# Reading the interface of a minibinder for a monooxygenase

The surface this binder covers is a largely hydrophobic patch of helices and neighbouring strand, with leucines and methionines in the middle and charged residues at the rim. It belongs to an antibiotic biosynthesis monooxygenase from Gammaproteobacteria.

Target sequence: MLAISARIEVASKDIAAYIAAAQSIIEPTHAEPGCHLYAIAVDINLPNVIWITEQWENDDALLAHLAMPHIAEFMAFCGTVEITDMNVIRYDLSAVGPLVLPEA

The 73-residue starting minibinder: MSEKMEEVVEKALEFMYEELRERGFTEKSVREFAREARKILKEEEEKGFEVSDLRPVLIEIYVRLEKFIKENQ

Folding the sequences together gives this model.
């Protein structure tokens, strides 16, 4: 199982269009085989910065995601806006589960 | 690049080539764009290219596609 943390910085003139386009891919992505988590958020301190948090069953699921028509359309849209920075980090997960807290 | 990654890249590139054809670009223009896209892929592969790098690399190629369309309209 793997997690992805993506930080995308978009020029201020383009951020509203980016958010609208990004909203359209959330539900179709949740329906993909092997998608465990897919969430897109605007940074609370930087209104032109987007965080994407993802969790995939394996590399095959992530590769299939990148080949989906809705993702191809979204990536084509991304070519039309000014993305000023992109940092994508992969985490290989040995275990996944709820945080176990001390006595409440 | 793994065989499965190559399949994803090929599918994405075919989508881009079809976009050019639908806009009325000639096969000569499609081959010219393909050469540029392959150069980007080769340069990224030389840096060490993993599955998690594929999204940023594909977006870079889509950025080049958009510029290519604008330059040749």
């Amino acid at each position: 199982m793997l997690a992805i943390s993506a930080r995308i910085e978009v020029a201020s003139k383009d951020i509203a269009a980016y958010i609208a386009a990004a909203q359209s891919i959330i539900e179709p992505t949740h329906a993909e085989p092997g998608c465990h988590l897919y969430a897109i958020a605007v940074d609370i301190n930087l209104p032109n910065v987007i965080w994407i948090t993802e969790q995939w069953e394996n590399d095959d699921a992530l590769l299939a995601h990148l080949a989906m028509p809705h993702i191809a359309e979204f990536m084509a849209f991304c070519g039309t806006v000014e993305i000023t920075d992109m940092n994508v980090i992969r985490y290989d997960l040995s275990a996944v589960g709820p945080l176990v807290l001390p006595e409440a | 690049m793994s065989e499965k990654m190559e399949e994803v890249v090929e599918k994405a590139l075919e989508f881009m080539y079809e976009e050019l054809r639908e806009r009325g670009f000639t096969e000569k223009s499609v081959r010219e764009f393909a050469r540029e896209a392959r150069k980007i892929l080769k340069e990224e592969e030389e840096k060490g290219f993993e599955v998690s790098d594929l999204r940023p690399v594909l977006i870079e190629i889509y950025v080049r596609l958009e510029k290519f369309i604008k330059e040749n309209q």

All structures and binding effects here come from computation, not experiment. Each mutant is built on the best design so far, called the baseline, and compared with it. Mutations are always in the binder.

## E66L

Glu66, on binder helix 3, rests against the target's Gly79 and Thr80. Can leucine take its place?

The mutant scores far below the baseline, and no reliable bound arrangement emerges. This position may need a polar side chain.

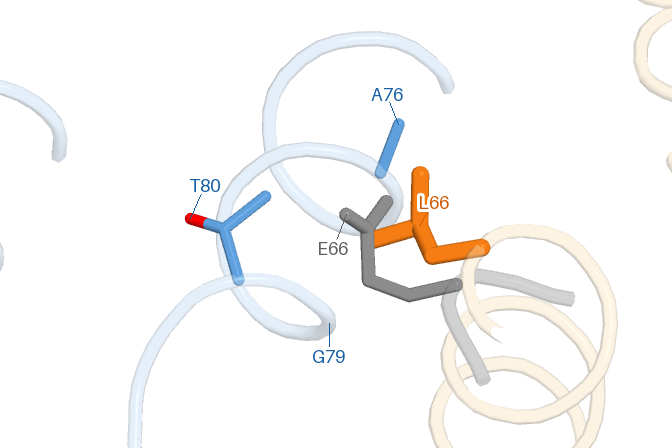
E66L near target Gly79 and Thr80, with the old side chain gray, the new one orange and target residues blue. Each close-up shows one of several predicted models, with close polar atoms joined by dashes; the description keeps to bonds found in a majority of the models.

## R55A

Arg55, also on helix 3, forms a salt bridge with target Glu54 and contacts target Leu66. What happens when it shrinks to alanine?

The mutation is predicted to improve binding and joins the baseline. Ala55 only grazes target Leu66 and Met75, while binder Lys4 gains contact with target Leu63. Fitting a bulky, charged residue beside this hydrophobic patch probably costs more than the salt bridge repays.

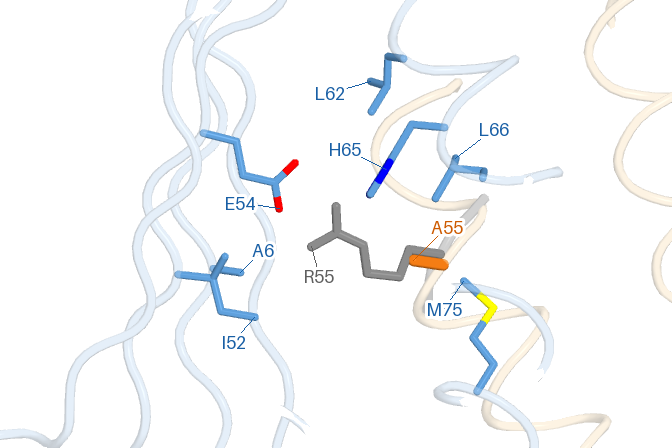
R55A among target Glu54, Leu66 and Met75.

## L58W and Y62W

Binder Leu58 and Tyr62 both touch target Met75, and Tyr62 also reaches target Ala76. How do two tryptophans fare?

They score far below the baseline, leaving the binder's placement uncertain. The double rings may crowd target Met75, though either mutation could be responsible.

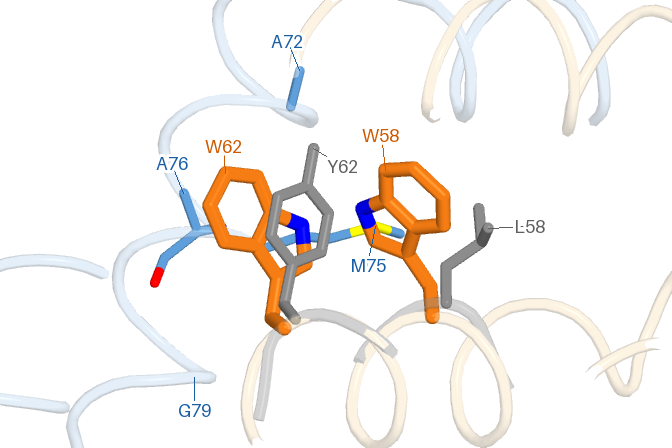
L58W and Y62W laid onto the baseline pose, beside target Met75 and Ala76.

## V8W and Y62I

Val8, on helix 1, meets target Leu63, Leu66 and Ala67, while Tyr62 covers target Met75 and Ala76. What if the first grows to tryptophan and the second becomes isoleucine?

The pair is predicted to impair binding severely, and the complex cannot be modelled with confidence. Crowding at position 8 and loss of the ring at 62 are both plausible causes.

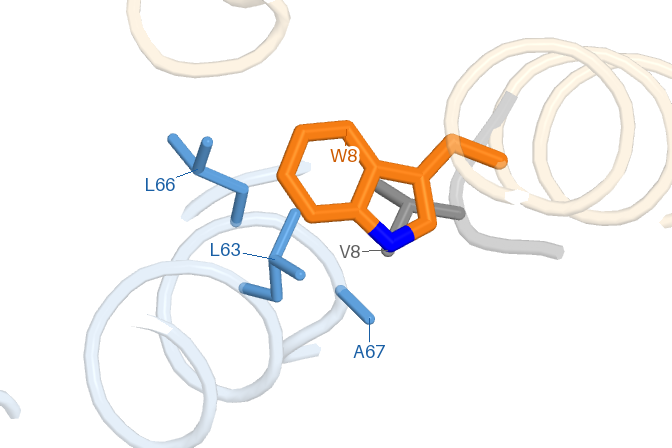
V8W laid onto the baseline pose, beside target Leu63, Leu66 and Ala67.

## I59K

Ile59, on helix 3, nestles among the target's Met75, Cys78 and Met86. Does lysine suit these neighbours?

This mutant falls far below the baseline, with no dependable binding geometry. These sulfur-containing side chains form a nonpolar site, which probably cannot compensate for stripping water from lysine's charge.

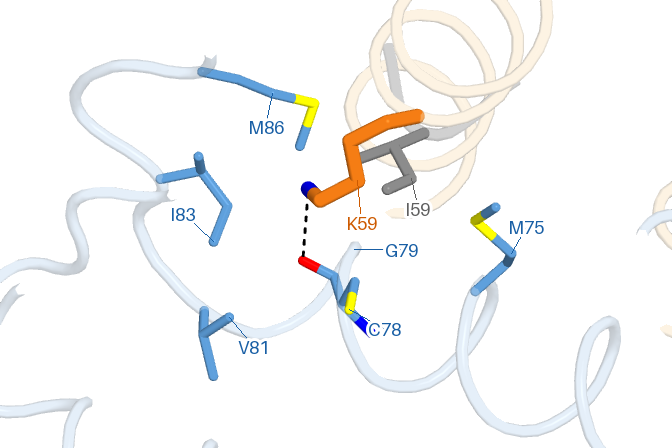
I59K among target Met75, Cys78 and Met86.

## I59L and Y62K

Leucine now replaces Ile59 in that same site, and lysine replaces Tyr62 over target Met75 and Ala76. How does the combination do?

Predicted binding is greatly impaired, and the binder finds no convincing position. Trading a ring for a charge is the bigger chemical change, but leucine's different branching may also matter.

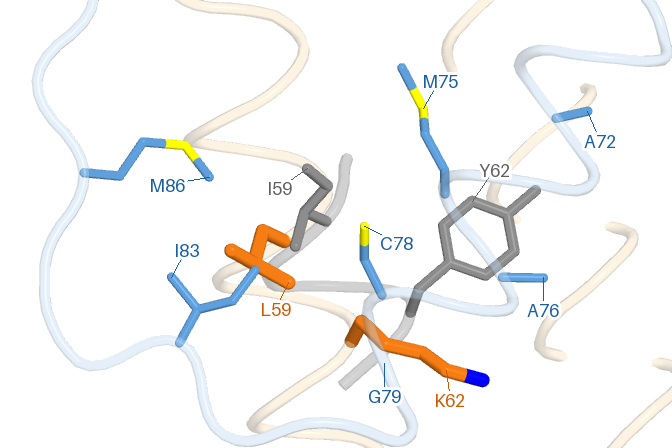
I59L and Y62K with target Met75, Ala76, Cys78 and Met86.

## M16A and P56A

Met16, on helix 1, has no lasting target contact, whereas Pro56, on helix 3, lies against target strand residues Met86 and Val88. What does alanine do at both?

The mutant scores far below the baseline. Ala56 loses target Val88 and only brushes Met86, although binder Phe15 picks up target Glu73. Proline's compact ring may fit the strand better, or removing Met16 may loosen the binder's own fold.

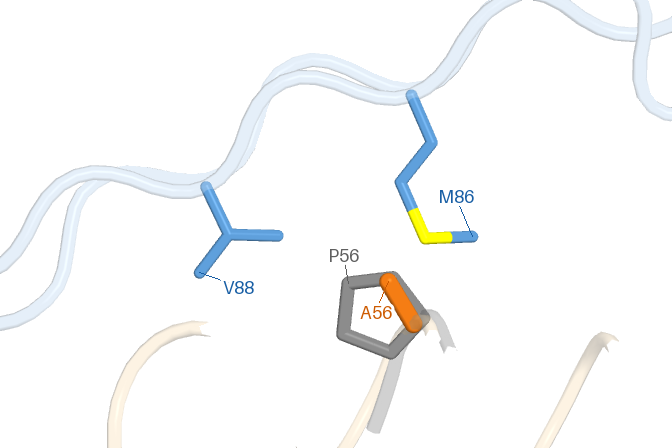
P56A opposite target Met86 and Val88.

## E66Q

Glutamine has much the same shape as Glu66 but no charge. Does that matter beside target Gly79 and Thr80?

The mutant scores about level with the baseline, so Glu66 stays. Gln66 keeps both contacts. Given the leucine result, polarity or shape seems to count for more here than negative charge.

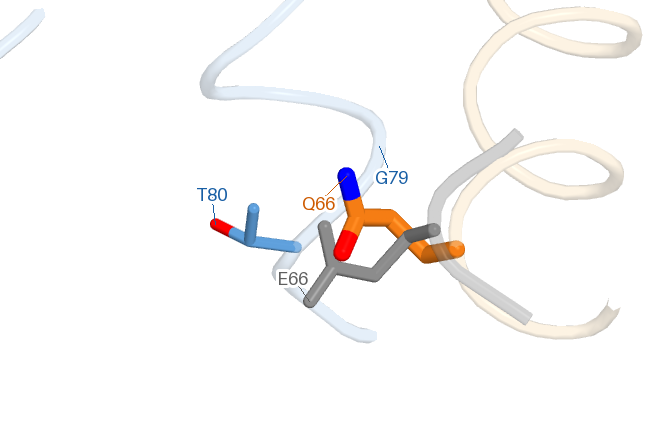
E66Q beside target Gly79 and Thr80.

## P56Y and V63L

Pro56 touches target Met86 and Val88, and Val63, two turns along helix 3, touches target Gly79. What comes of enlarging both?

Together they are predicted to impair binding sharply. Leu63 retains target Gly79, but Tyr56 keeps only target Met86. Binder Lys4, Leu58 and Ile59 lose target Leu63, Met75 and Cys78, respectively, suggesting that the added bulk pries the surfaces apart.

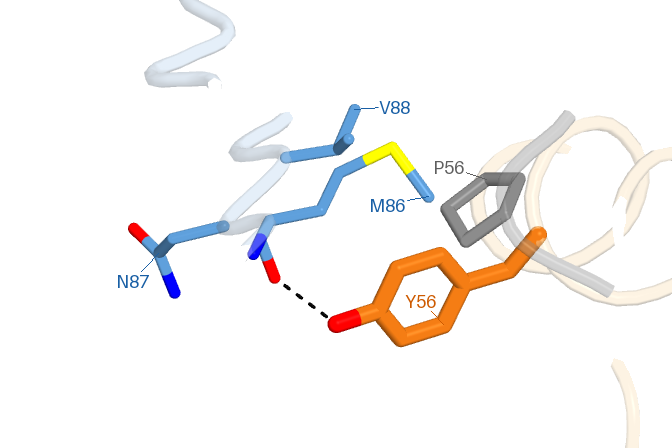
P56Y against target Met86, Asn87 and Val88.

## A55V

Ala55 makes only glancing contact with target Leu66 and Met75. How does the somewhat larger valine compare?

It scores far below alanine. Val55 does engage both target residues, but binder Val51 loses target Leu62. The branched side chain may shift the helix, and valine is also a poorer helix former. Closer local contact need not mean a better interface.

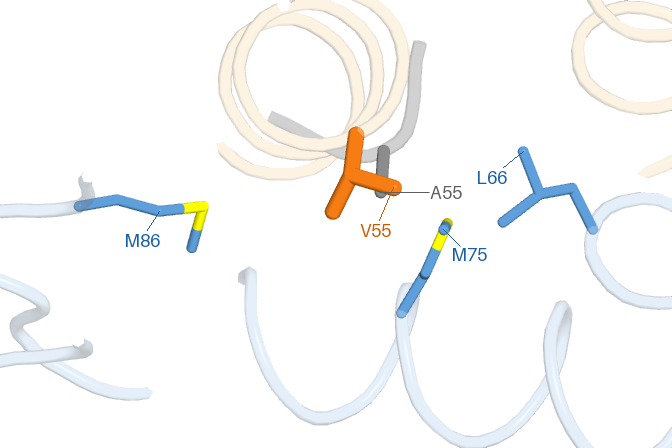
A55V near target Leu66, Met75 and Met86.

## Y62V and V63T

Tyr62 lies over target Met75 and Ala76, with Val63 next door at target Gly79. Can valine and threonine fill these roles?

The result is far below the baseline, without a trustworthy model of the complex. Losing the aromatic ring is a likely cause, though threonine's contribution cannot be separated.

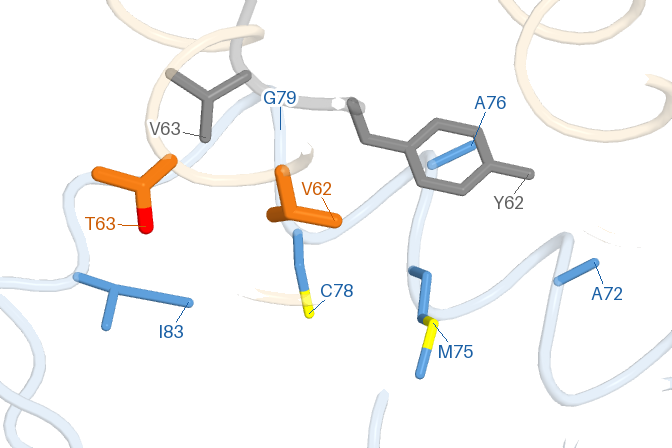
Y62V and V63T with target Met75, Ala76 and Gly79.

## Y62A

Here Tyr62 alone changes, giving up the ring that meets target Met75 and Ala76. Is a methyl group enough?

Alanine is predicted to impair binding heavily. It just skims target Met75, Ala76 and Gly79. Binder Leu58 also loses target Met75, although binder Phe15 gains target Glu73. This single mutation suggests that the ring helps seat helix 3.

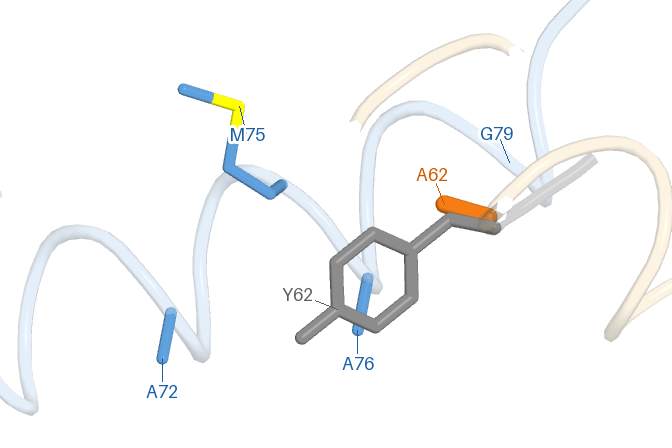
Y62A facing target Met75, Ala76 and Gly79.

## S52G

Ser52, early in helix 3, lightly touches target Ile4, Val88 and Arg90. What follows from removing its side chain?

The mutant scores below the baseline. Gly52 retains only a faint contact with target Val88, and binder Lys4 loses target Leu63. Glycine's flexibility may destabilize this end of the helix.

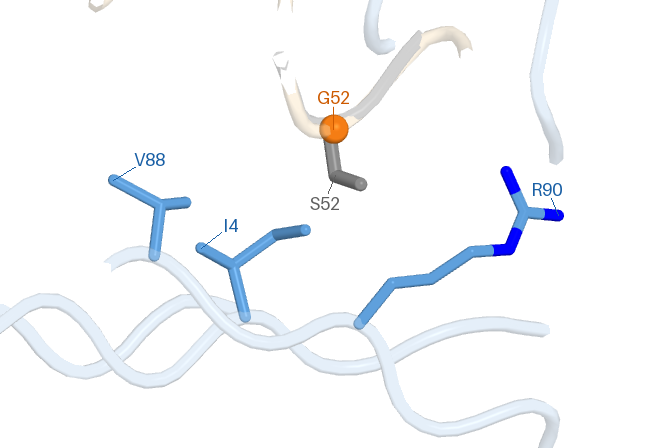
S52G near target Ile4, Val88 and Arg90.

## M5Y and L54W

Met5, on helix 1, contacts target Leu63, and Leu54, on helix 3, contacts target Leu66. How do aromatic replacements fare against these leucines?

They put the mutant far below the baseline, with its docking unresolved. One or both rings may be too large for the space.

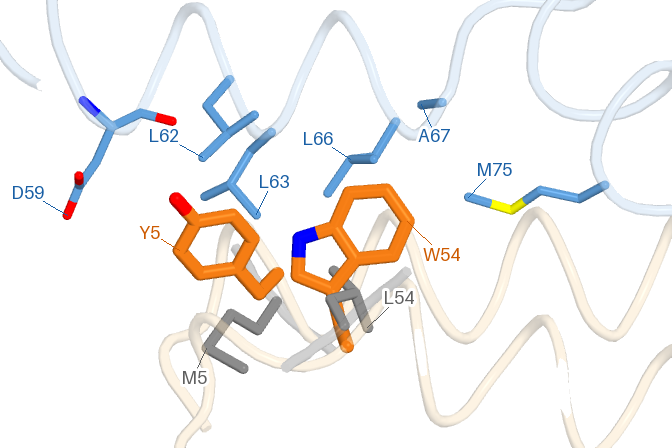
M5Y and L54W laid onto the baseline pose, near target Leu63 and Leu66.

## L54F and A55V

Leu54 leans on target Leu66, while Ala55 scarcely reaches target Leu66 and Met75. What happens when phenylalanine accompanies the valine tried earlier?

This pair is predicted to impair binding greatly, even though Phe54 keeps target Leu66 and Val55 meets both target residues. Valine alone was enough for a large drop, so phenylalanine's effect remains unclear.

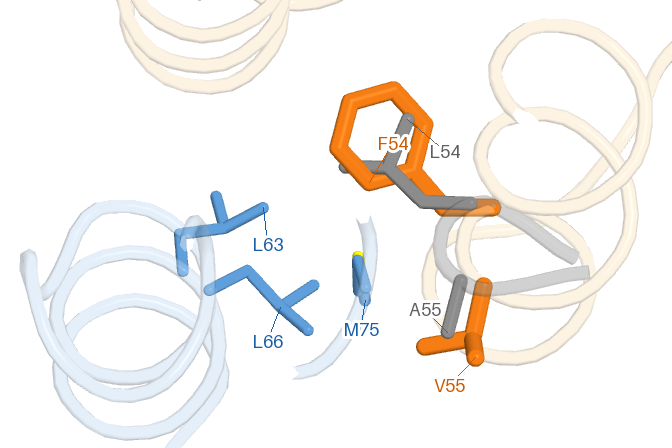
L54F and A55V with target Leu63, Leu66 and Met75.

## S52A and Y62F

Ser52 brushes target Ile4, Val88 and Arg90, and Tyr62 covers target Met75 and Ala76. What if each loses its hydroxyl?

The mutant scores above the baseline, and both mutations carry forward. Phe62 preserves the ring's contacts, while Ala52 lightly touches target Val88 and Arg90. Binder Phe15 gains target Glu73, and binder Lys4 loses target Leu63. Alanine may steady the helix and phenylalanine may better match its nonpolar surroundings, but neither is tested alone.

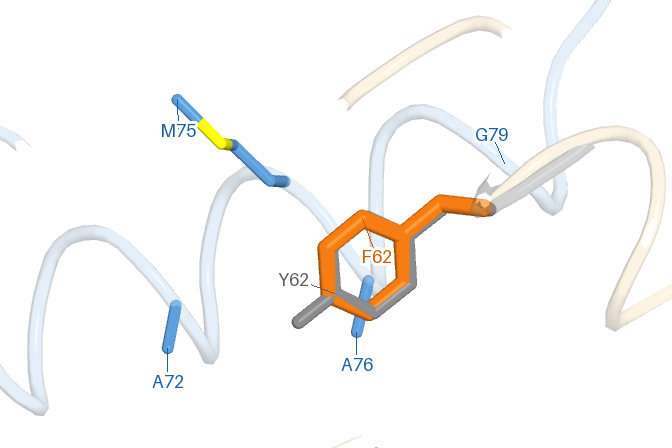
Y62F over target Met75 and Ala76.

## V51I and R64Q

On helix 3, Val51 meets target Leu62 and Leu63, while Arg64 has no consistent target contact. How do isoleucine and glutamine change things?

They are predicted to improve binding, and both enter the baseline. Ile51 keeps the leucines and adds target Asp59 and Arg90. Binder Ala52 settles against target Val88, although binder Val8 loses target Ala67. Isoleucine's extra reach is a plausible explanation, but Gln64, still without a steady contact, could help indirectly.

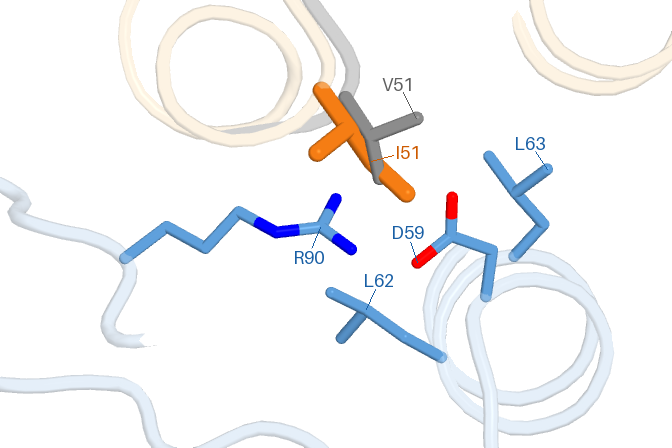
V51I among target Asp59, Leu62, Leu63 and Arg90.

## V63K

Val63 sits against target Gly79. What does lysine do here?

Predicted binding is essentially unchanged, and the baseline keeps valine. Lys63 still touches target Gly79, though binder Glu66 loses that contact. Unlike at position 59, the charge can probably remain in water.

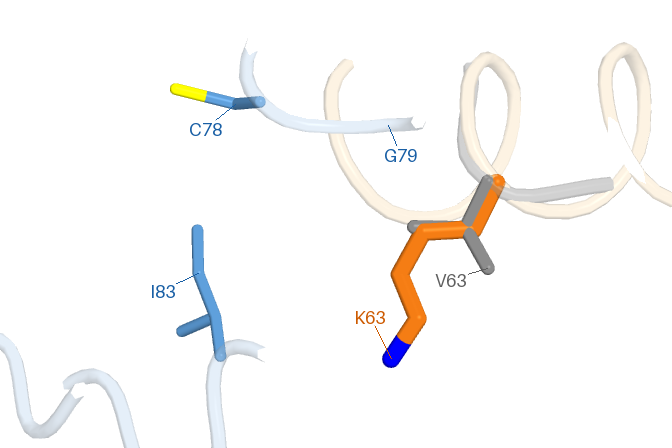
V63K beside target Cys78, Gly79 and Ile83.

## What this target wants from a binder

The best design combines V51I, S52A, R55A, Y62F and R64Q. It scores far above the start, and its interface is predicted with confidence.

Final sequence: MSEKMEEVVEKALEFMYEELRERGFTEKSVREFAREARKILKEEEEKGFEIADLAPVLIEIFVQLEKFIKENQ

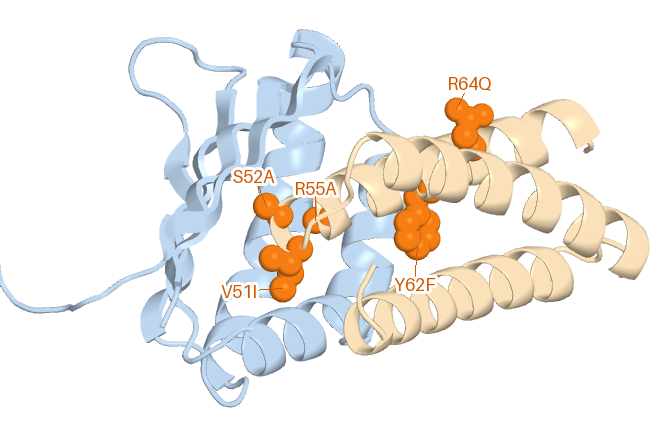
The final complex, with the target pale blue, the binder pale orange and side chains that differ from the start as orange spheres.

The predictions favor a closely fitted hydrophobic face on binder helix 3. Ile51 and Leu54 meet the target's leucines, Pro56 lies on its strand, and Leu58, Ile59 and Phe62 surround its Met75. Helix 1 adds Met5 and Val8 at target Leu63, Phe15 around target Ala72, and a salt bridge from Lys4 to target Asp60.

Within the binder, the favored choices are alanine at 52 and 55, a nonpolar residue at 59, a single aromatic ring at 62 and a polar residue at 66, while 63 accepts valine or lysine. The predictions argue against glycine at 52, valine or arginine at 55, lysine at 59, removing the ring at 62 and leucine at 66. Larger aromatics at 5, 8, 54, 56, 58 and 62 also look unpromising, although they appear only in paired mutations.